Biochemist: An arginine stands out at this site, meeting a phenylalanine, a glutamate and an asparagine of the starting 67-residue minibinder. It belongs to the target, a bacterial transposase IS200-like domain-containing protein.

The target sequence is: MPRYRRSFVPGGTYFFTVKTERNATIFNDGAVVGMLGDVLREARQRWPFGIPALVLLPDHLHSIWTLPAGDDAYSMRWGWIKKTFTARFLAAGGAELVTTESRRRNRRRGVWQRRFWEHTVKDEQDFEAYFDYIHWNPVKHGYVNCPADWPHSSFHRWVKRGVYPAHWGCSVQPPRVTSIGEVGE

The starting binder is: MSLKDLFDDKGFTEEELEQYKNTPFFKYLMKQLKKQYEEAKERGEVTEQMEKNYNLAQKVAKKLKKE

Predicted complex (target, then binder):
Amino acid sequence: MPRYRRSFVPGGTYFFTVKTERNATIFNDGAVVGMLGDVLREARQRWPFGIPALVLLPDHLHSIWTLPAGDDAYSMRWGWIKKTFTARFLAAGGAELVTTESRRRNRRRGVWQRRFWEHTVKDEQDFEAYFDYIHWNPVKHGYVNCPADWPHSSFHRWVKRGVYPAHWGCSVQPPRVTSIGEVGE
Amino acid sequence: MSLKDLFDDKGFTEEELEQYKNTPFFKYLMKQLKKQYEEAKERGEVTEQMEKNYNLAQKVAKKLKKE
Repeated sequence: MPRYRRSFVPGGTYFFTVKTERNATIFNDGAVVGMLGDVLREARQRWPFGIPALVLLPDHLHSIWTLPAGDDAYSMRWGWIKKTFTARFLAAGGAELVTTESRRRNRRRGVWQRRFWEHTVKDEQDFEAYFDYIHWNPVKHGYVNCPADWPHSSFHRWVKRGVYPAHWGCSVQPPRVTSIGEVGE
Repeated sequence: MSLKDLFDDKGFTEEELEQYKNTPFFKYLMKQLKKQYEEAKERGEVTEQMEKNYNLAQKVAKKLKKE
């Protein structure tokens, strides 16, 4: 599939997958999780956008964003987030996960994979599939038996708000998330 | 500050729901709030927060239809 670059409807709703370099499990460390949270909050202050869903796994995240009217600049936001997080992660003693060869050839900071995967959400049914996928994802990966048991997830907010029952998505009753297309994992 | 600040919310505000009203999220949200509310009501499990969120979402939906 060719690398995408498309005109997006301003004010769109987007699903993303963003991965660490070489699938490093840096988010097993609570201080590192907090650092990403701070960077995301700062990005939202500078360039407002909504985050209806986010799940953070040890080596990647999935999120749904809503951008404001007239705004389609999700690539700029991710660029800033990755760069700012990387600078803070390295300053706090975090390690780049690059080979010596990679450092010689590219002189790059190897905390994140350069690309992210994106899907523009079309309608309610499409939204539901990705929203459920995000919240079920820790169960899919085998980290927990129920979404309620994964702390780094928007699931808990939506239980409190009455969108999900607390027992939703446990491993013995998987949701219908396999009907969505690729998610960039 | 932490990642949980993105998820620690006690309920909807009218302003928040107004921001979503023209997105696929709002249609999904209205459907799910109704579904969960009605199912909880059948089991006698409706919480005060659940009812407040459902009622606020319905208020916003009525305003949208009048626009």

How are variants judged?

Structural biologist: Each is compared with the template, the best design so far. All structures and outcomes here come from computation, not measurement.

Biochemist: What does D8Y+Q19L+K27P do to the binder?

Structural biologist: Predicted affinity rises, and this becomes the template. Neither D8 nor Q19 had a steady partner. Now Y8 lies against target H156 and hydrogen-bonds to the P151 backbone, while L19 meets target T66. P27 touches target E124, as the lysine did. Covering more surface probably helps, though no single replacement can take the credit.

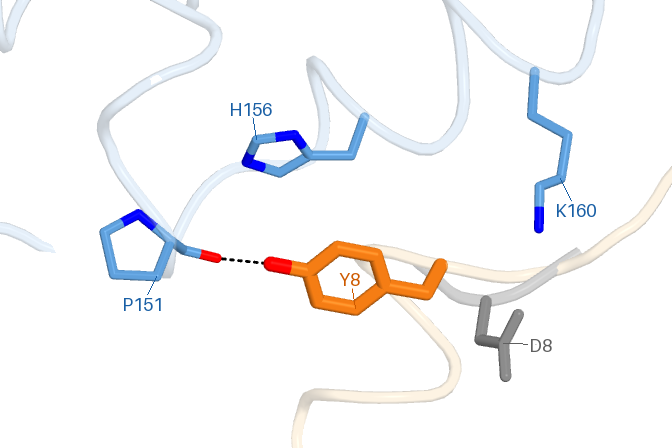
D8Y beside target P151, H156 and K160, with the old side chain gray, the new one orange and target residues blue. Throughout, dashed lines are the polar contacts of just the one model drawn; some don't hold up in repeat predictions, and the text doesn't count them.

Biochemist: And F7Y+T23S?

Structural biologist: Predicted affinity holds about level, so the template stays. In helix 1, F7 nestles against target L54, H152, S153 and S154. The tyrosine instead takes over target P151 and H156 from binder Y8, while binder L6 moves onto S153 and S154, apparently an even trade. Either loop residue at 23 only grazes the target.

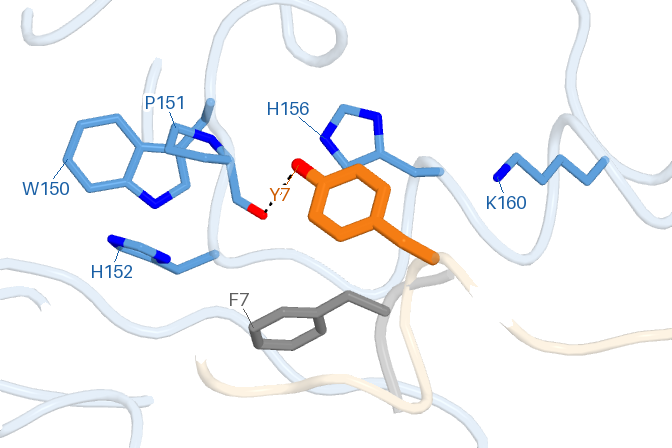
F7Y near target P151, H156 and K160, with the old binder laid onto the new pose.

Biochemist: What about F12Q?

Structural biologist: The predicted effect is neutral, and F12 is retained. This loop phenylalanine rests on target W158 and R161, that prominent arginine. Glutamine keeps only R161, suggesting that the ring's contact with W158 is dispensable.

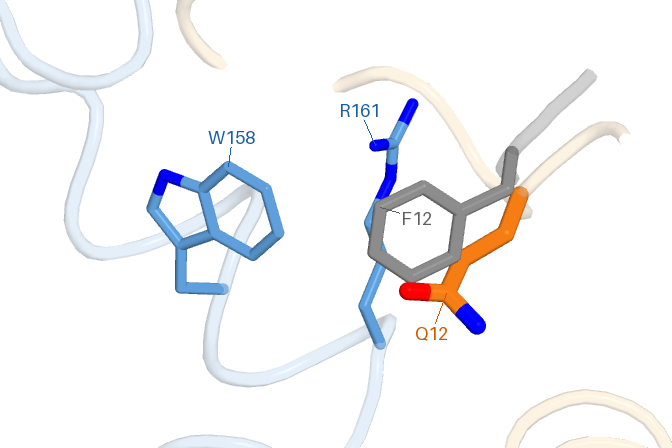
F12Q beside target W158 and R161.

Biochemist: How does K31N+L33W fare?

Structural biologist: Predicted affinity falls. In helix 3, K31 forms salt bridges with target E124 and E128, whereas the shorter, neutral asparagine only hydrogen-bonds to E124. L33 fits against target G162 and V163, and tryptophan exchanges that for a hydrogen bond to the R161 backbone. Either loss could be responsible, and the pair is dropped.

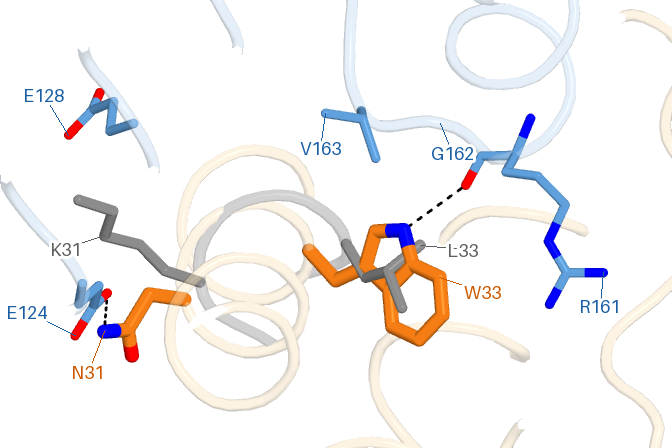
K31N+L33W with target E124, E128, R161, G162 and V163.

Biochemist: What happens with S2A+L33E?

Structural biologist: The predicted effect is strongly negative, so neither is kept. S2 skimmed target G37 and D38, and A2 makes a backbone hydrogen bond to target R41. E33 gains a salt bridge with target R161 but abandons G162 and V163. A charge may be poor compensation for leucine's nonpolar fit, although helix 1 contacts shift too.

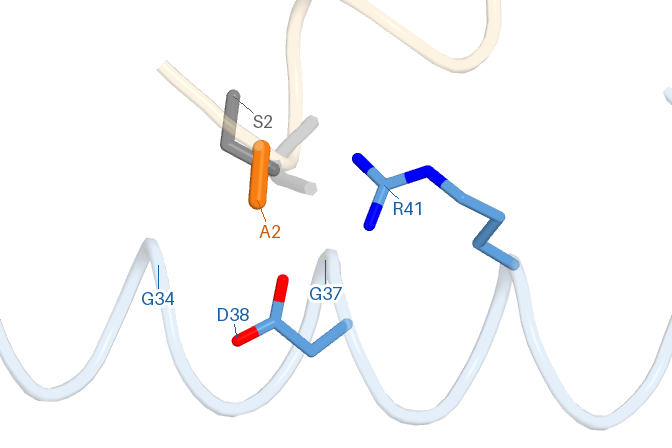
S2A near target G37, D38 and R41.

Biochemist: And F7I?

Structural biologist: There is little change in predicted affinity, and the template stands. Isoleucine reaches the same target patch of L54, H152, S153 and S154 and keeps a backbone hydrogen bond to R157. A branched hydrophobic side chain seems to serve as well as the ring.

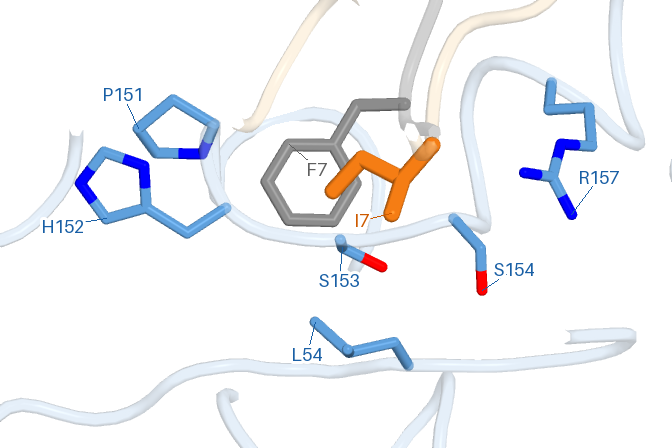
F7I among target L54, H152, S153, S154 and R157.

Biochemist: What does F25Y do?

Structural biologist: It makes predicted affinity fall, so F25 remains. That helix 3 ring sits among target P52, F127, F131 and W158. Tyrosine touches target T13 and hydrogen-bonds to T66, but loses F131 and W158. Satisfying the hydroxyl may pull the ring away from this aromatic cluster.

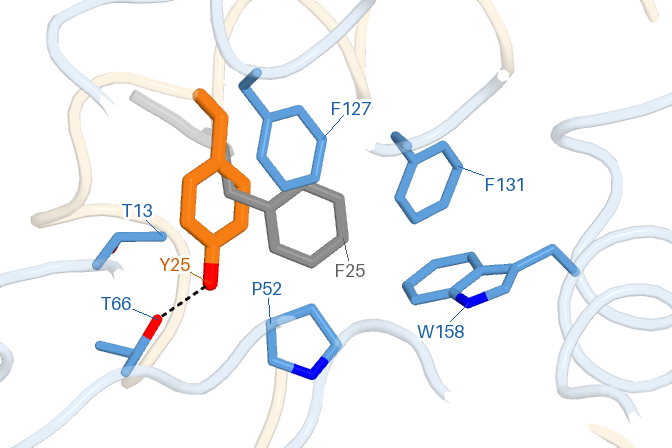
F25Y with target T13, P52, T66, F127, F131 and W158.

Biochemist: How about Y20W+N53Q?

Structural biologist: The predicted effect is negative, and the variant is set aside. Y20 in helix 2 covers target G50, P52 and T66, which tryptophan leaves for W158. In helix 4, glutamine loses N53's faint touch on target K160 and R161. The bulkier ring looks the likelier cause, but it isn't tested alone.

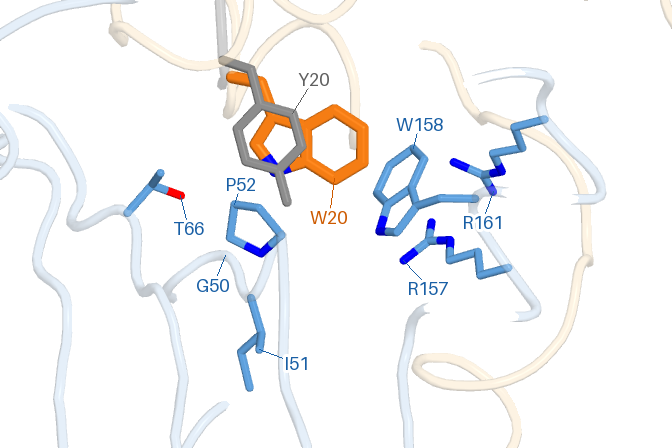
Y20W near target G50, P52, T66 and W158.

Biochemist: And K31R?

Structural biologist: Predicted affinity rises, giving a new template. Arginine keeps the salt bridges to target E124 and E128, and binder Y28 gains contact with target V163. Its broad guanidinium group may span the glutamates better than lysine's amine does.

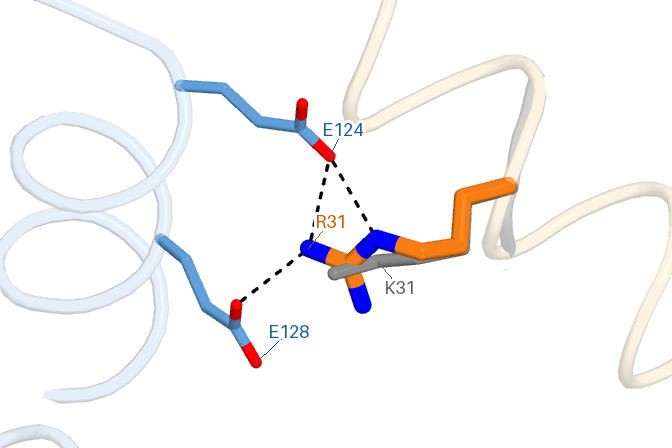
K31R beside target E124 and E128.

Biochemist: What comes of K10P+G11T?

Structural biologist: The predicted effect is positive, and both join the template. The contacts don't explain why: position 10 still leans on target K160, and the backbone at 11 still hydrogen-bonds to target R161. Adding proline and removing glycine may stiffen this loop in a suitable shape.

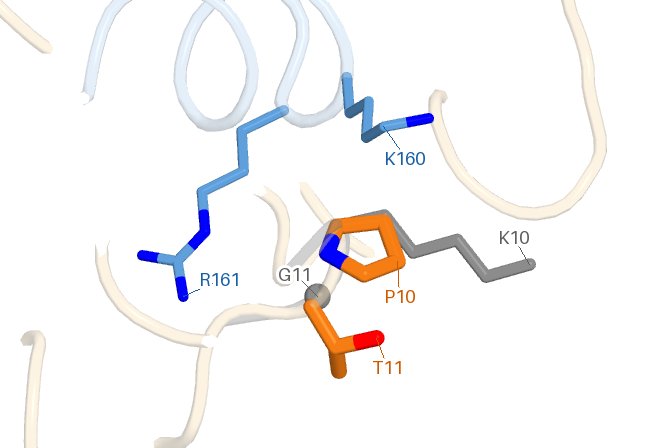
K10P+G11T beside target K160 and R161.

Biochemist: What about F7Y+L19V+R31N?

Structural biologist: Predicted affinity falls sharply, and none is adopted. Y7 keeps target H152 and S153 but loses L54, L56, S154 and the backbone bond to R157. The shorter V19 no longer reaches target T66, and N31 trades the salt bridges for a hydrogen bond to target E124. Since F7Y was tolerated earlier, the other replacements or the combined losses may be to blame.

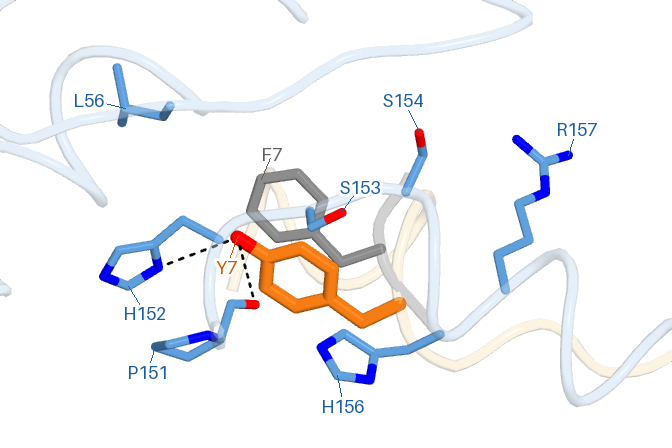
F7Y among target L56, H152, S153, S154 and R157.

Biochemist: And T23S+Q49D?

Structural biologist: Predicted affinity is essentially unchanged, so the template stays. Serine brushes target T13 and T66 as threonine did. In helix 4, Q49 had no lasting contact, and aspartate only just reaches target K160. Both positions appear peripheral.

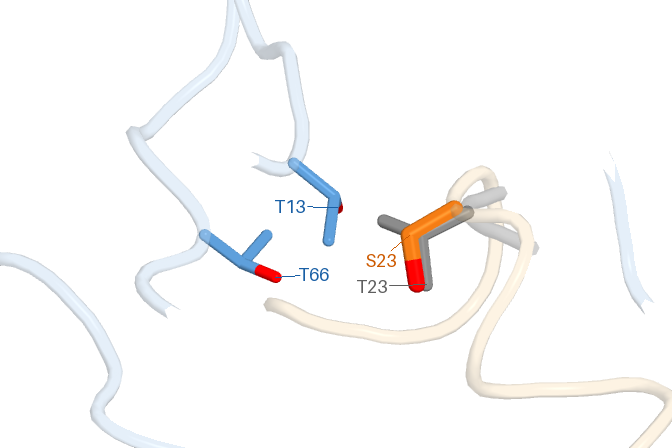
T23S near target T13 and T66.

Biochemist: How does D9G+N22Y+F25V come out?

Structural biologist: The predicted effect is neutral, and nothing is carried forward. G9 loses the salt bridge to target R161 but keeps the backbone hydrogen bond, and position 22 stays clear of the target. Of the cluster around F25, valine retains only target F127, while binder L29 picks up W158. That may compensate, so a ring at 25 doesn't seem essential.

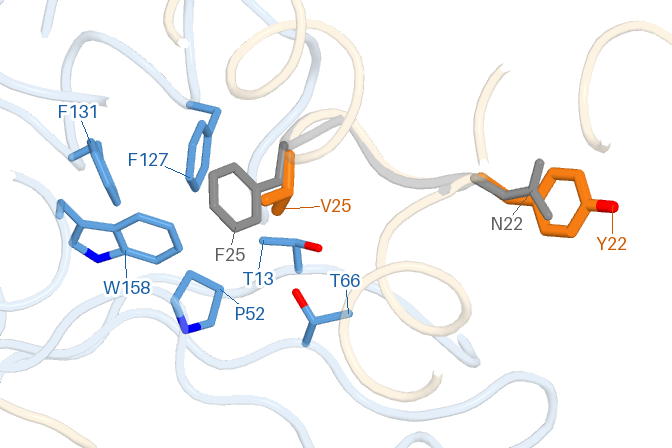
F25V+N22Y with target P52, F127, F131 and W158.

Biochemist: What does L3E+T23S+M50I do?

Structural biologist: It brings a large fall in predicted affinity and is discarded. L3 in helix 1 lies on target V33 and G37, where glutamate finds no stable contact. Position 50 is off the interface either way, and T23S has appeared in neutral variants. The likeliest cause is a charge facing nonpolar surface.

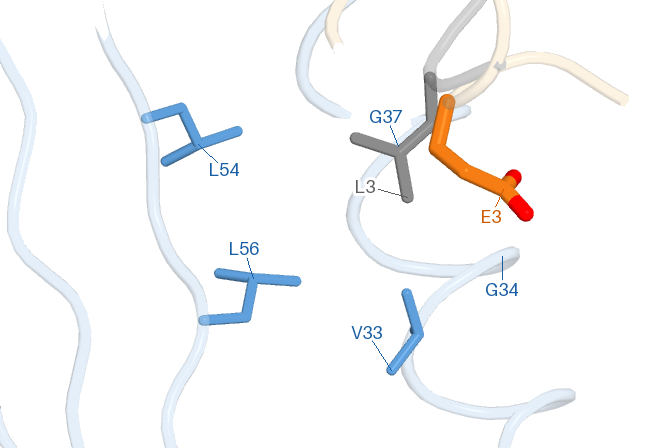
L3E near target V33, G37, L54 and L56.

Biochemist: And L6I+L33A+N53W?

Structural biologist: Here the predicted effect is strongly negative, leaving the template in place. I6 keeps target I51 and adds L54, but loses its backbone bond to R157. A33 falls short of target G162 and V163, while W53 settles on R161, which asparagine only brushed. Each variant replacing L33 does worse, which implicates that leucine without isolating it.

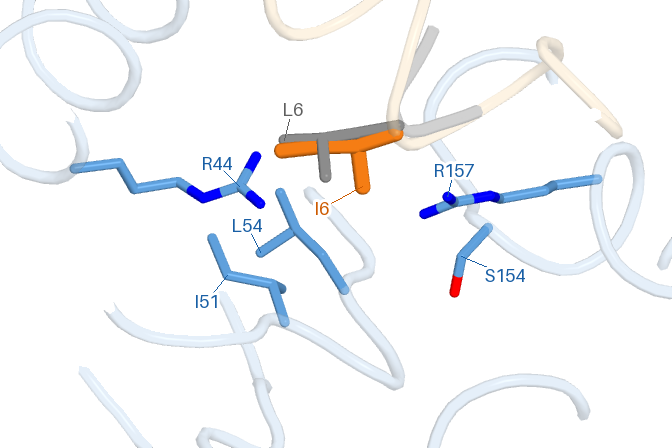
L6I near target I51, L54 and R157.

Biochemist: Which design is best overall?

Structural biologist: The one carrying D8Y+K10P+G11T+Q19L+K27P+K31R. Its predicted affinity is far above that of the start, and its interface is modelled with confidence.

Its sequence is: MSLKDLFYDPTFTEEELELYKNTPFFPYLMRQLKKQYEEAKERGEVTEQMEKNYNLAQKVAKKLKKE

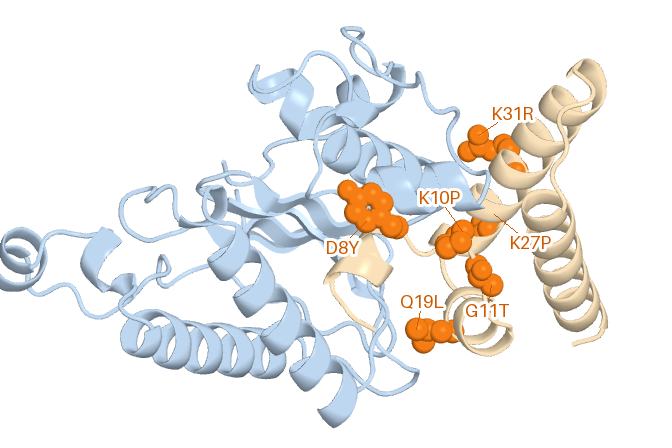
The final complex, with the target pale blue, the binder pale orange and side chains that differ from the start as orange spheres.

Biochemist: So what does this target want from a binder?

Structural biologist: The predictions favor nonpolar contacts from helices 1 and 3. That means leucine at 3 against target V33 and G37, phenylalanine or isoleucine at 7 by target L54 and H152, and leucine at 33 on target G162 and V163. Binder F25 and Y28 meet the target's aromatic cluster, although valine at 25 is tolerated in one combination.

Around these, they favor arginine at 31 facing target E124 and E128, tyrosine at 8 by target H156, binder L19 and Y20 over target T66, and proline and threonine at 10 and 11 along target K160 and R161.

They disfavor tyrosine at 25. On the less certain evidence of combined replacements, they also disfavor glutamate at 3, tryptophan at 20, asparagine at 31, and tryptophan, glutamate or alanine at 33.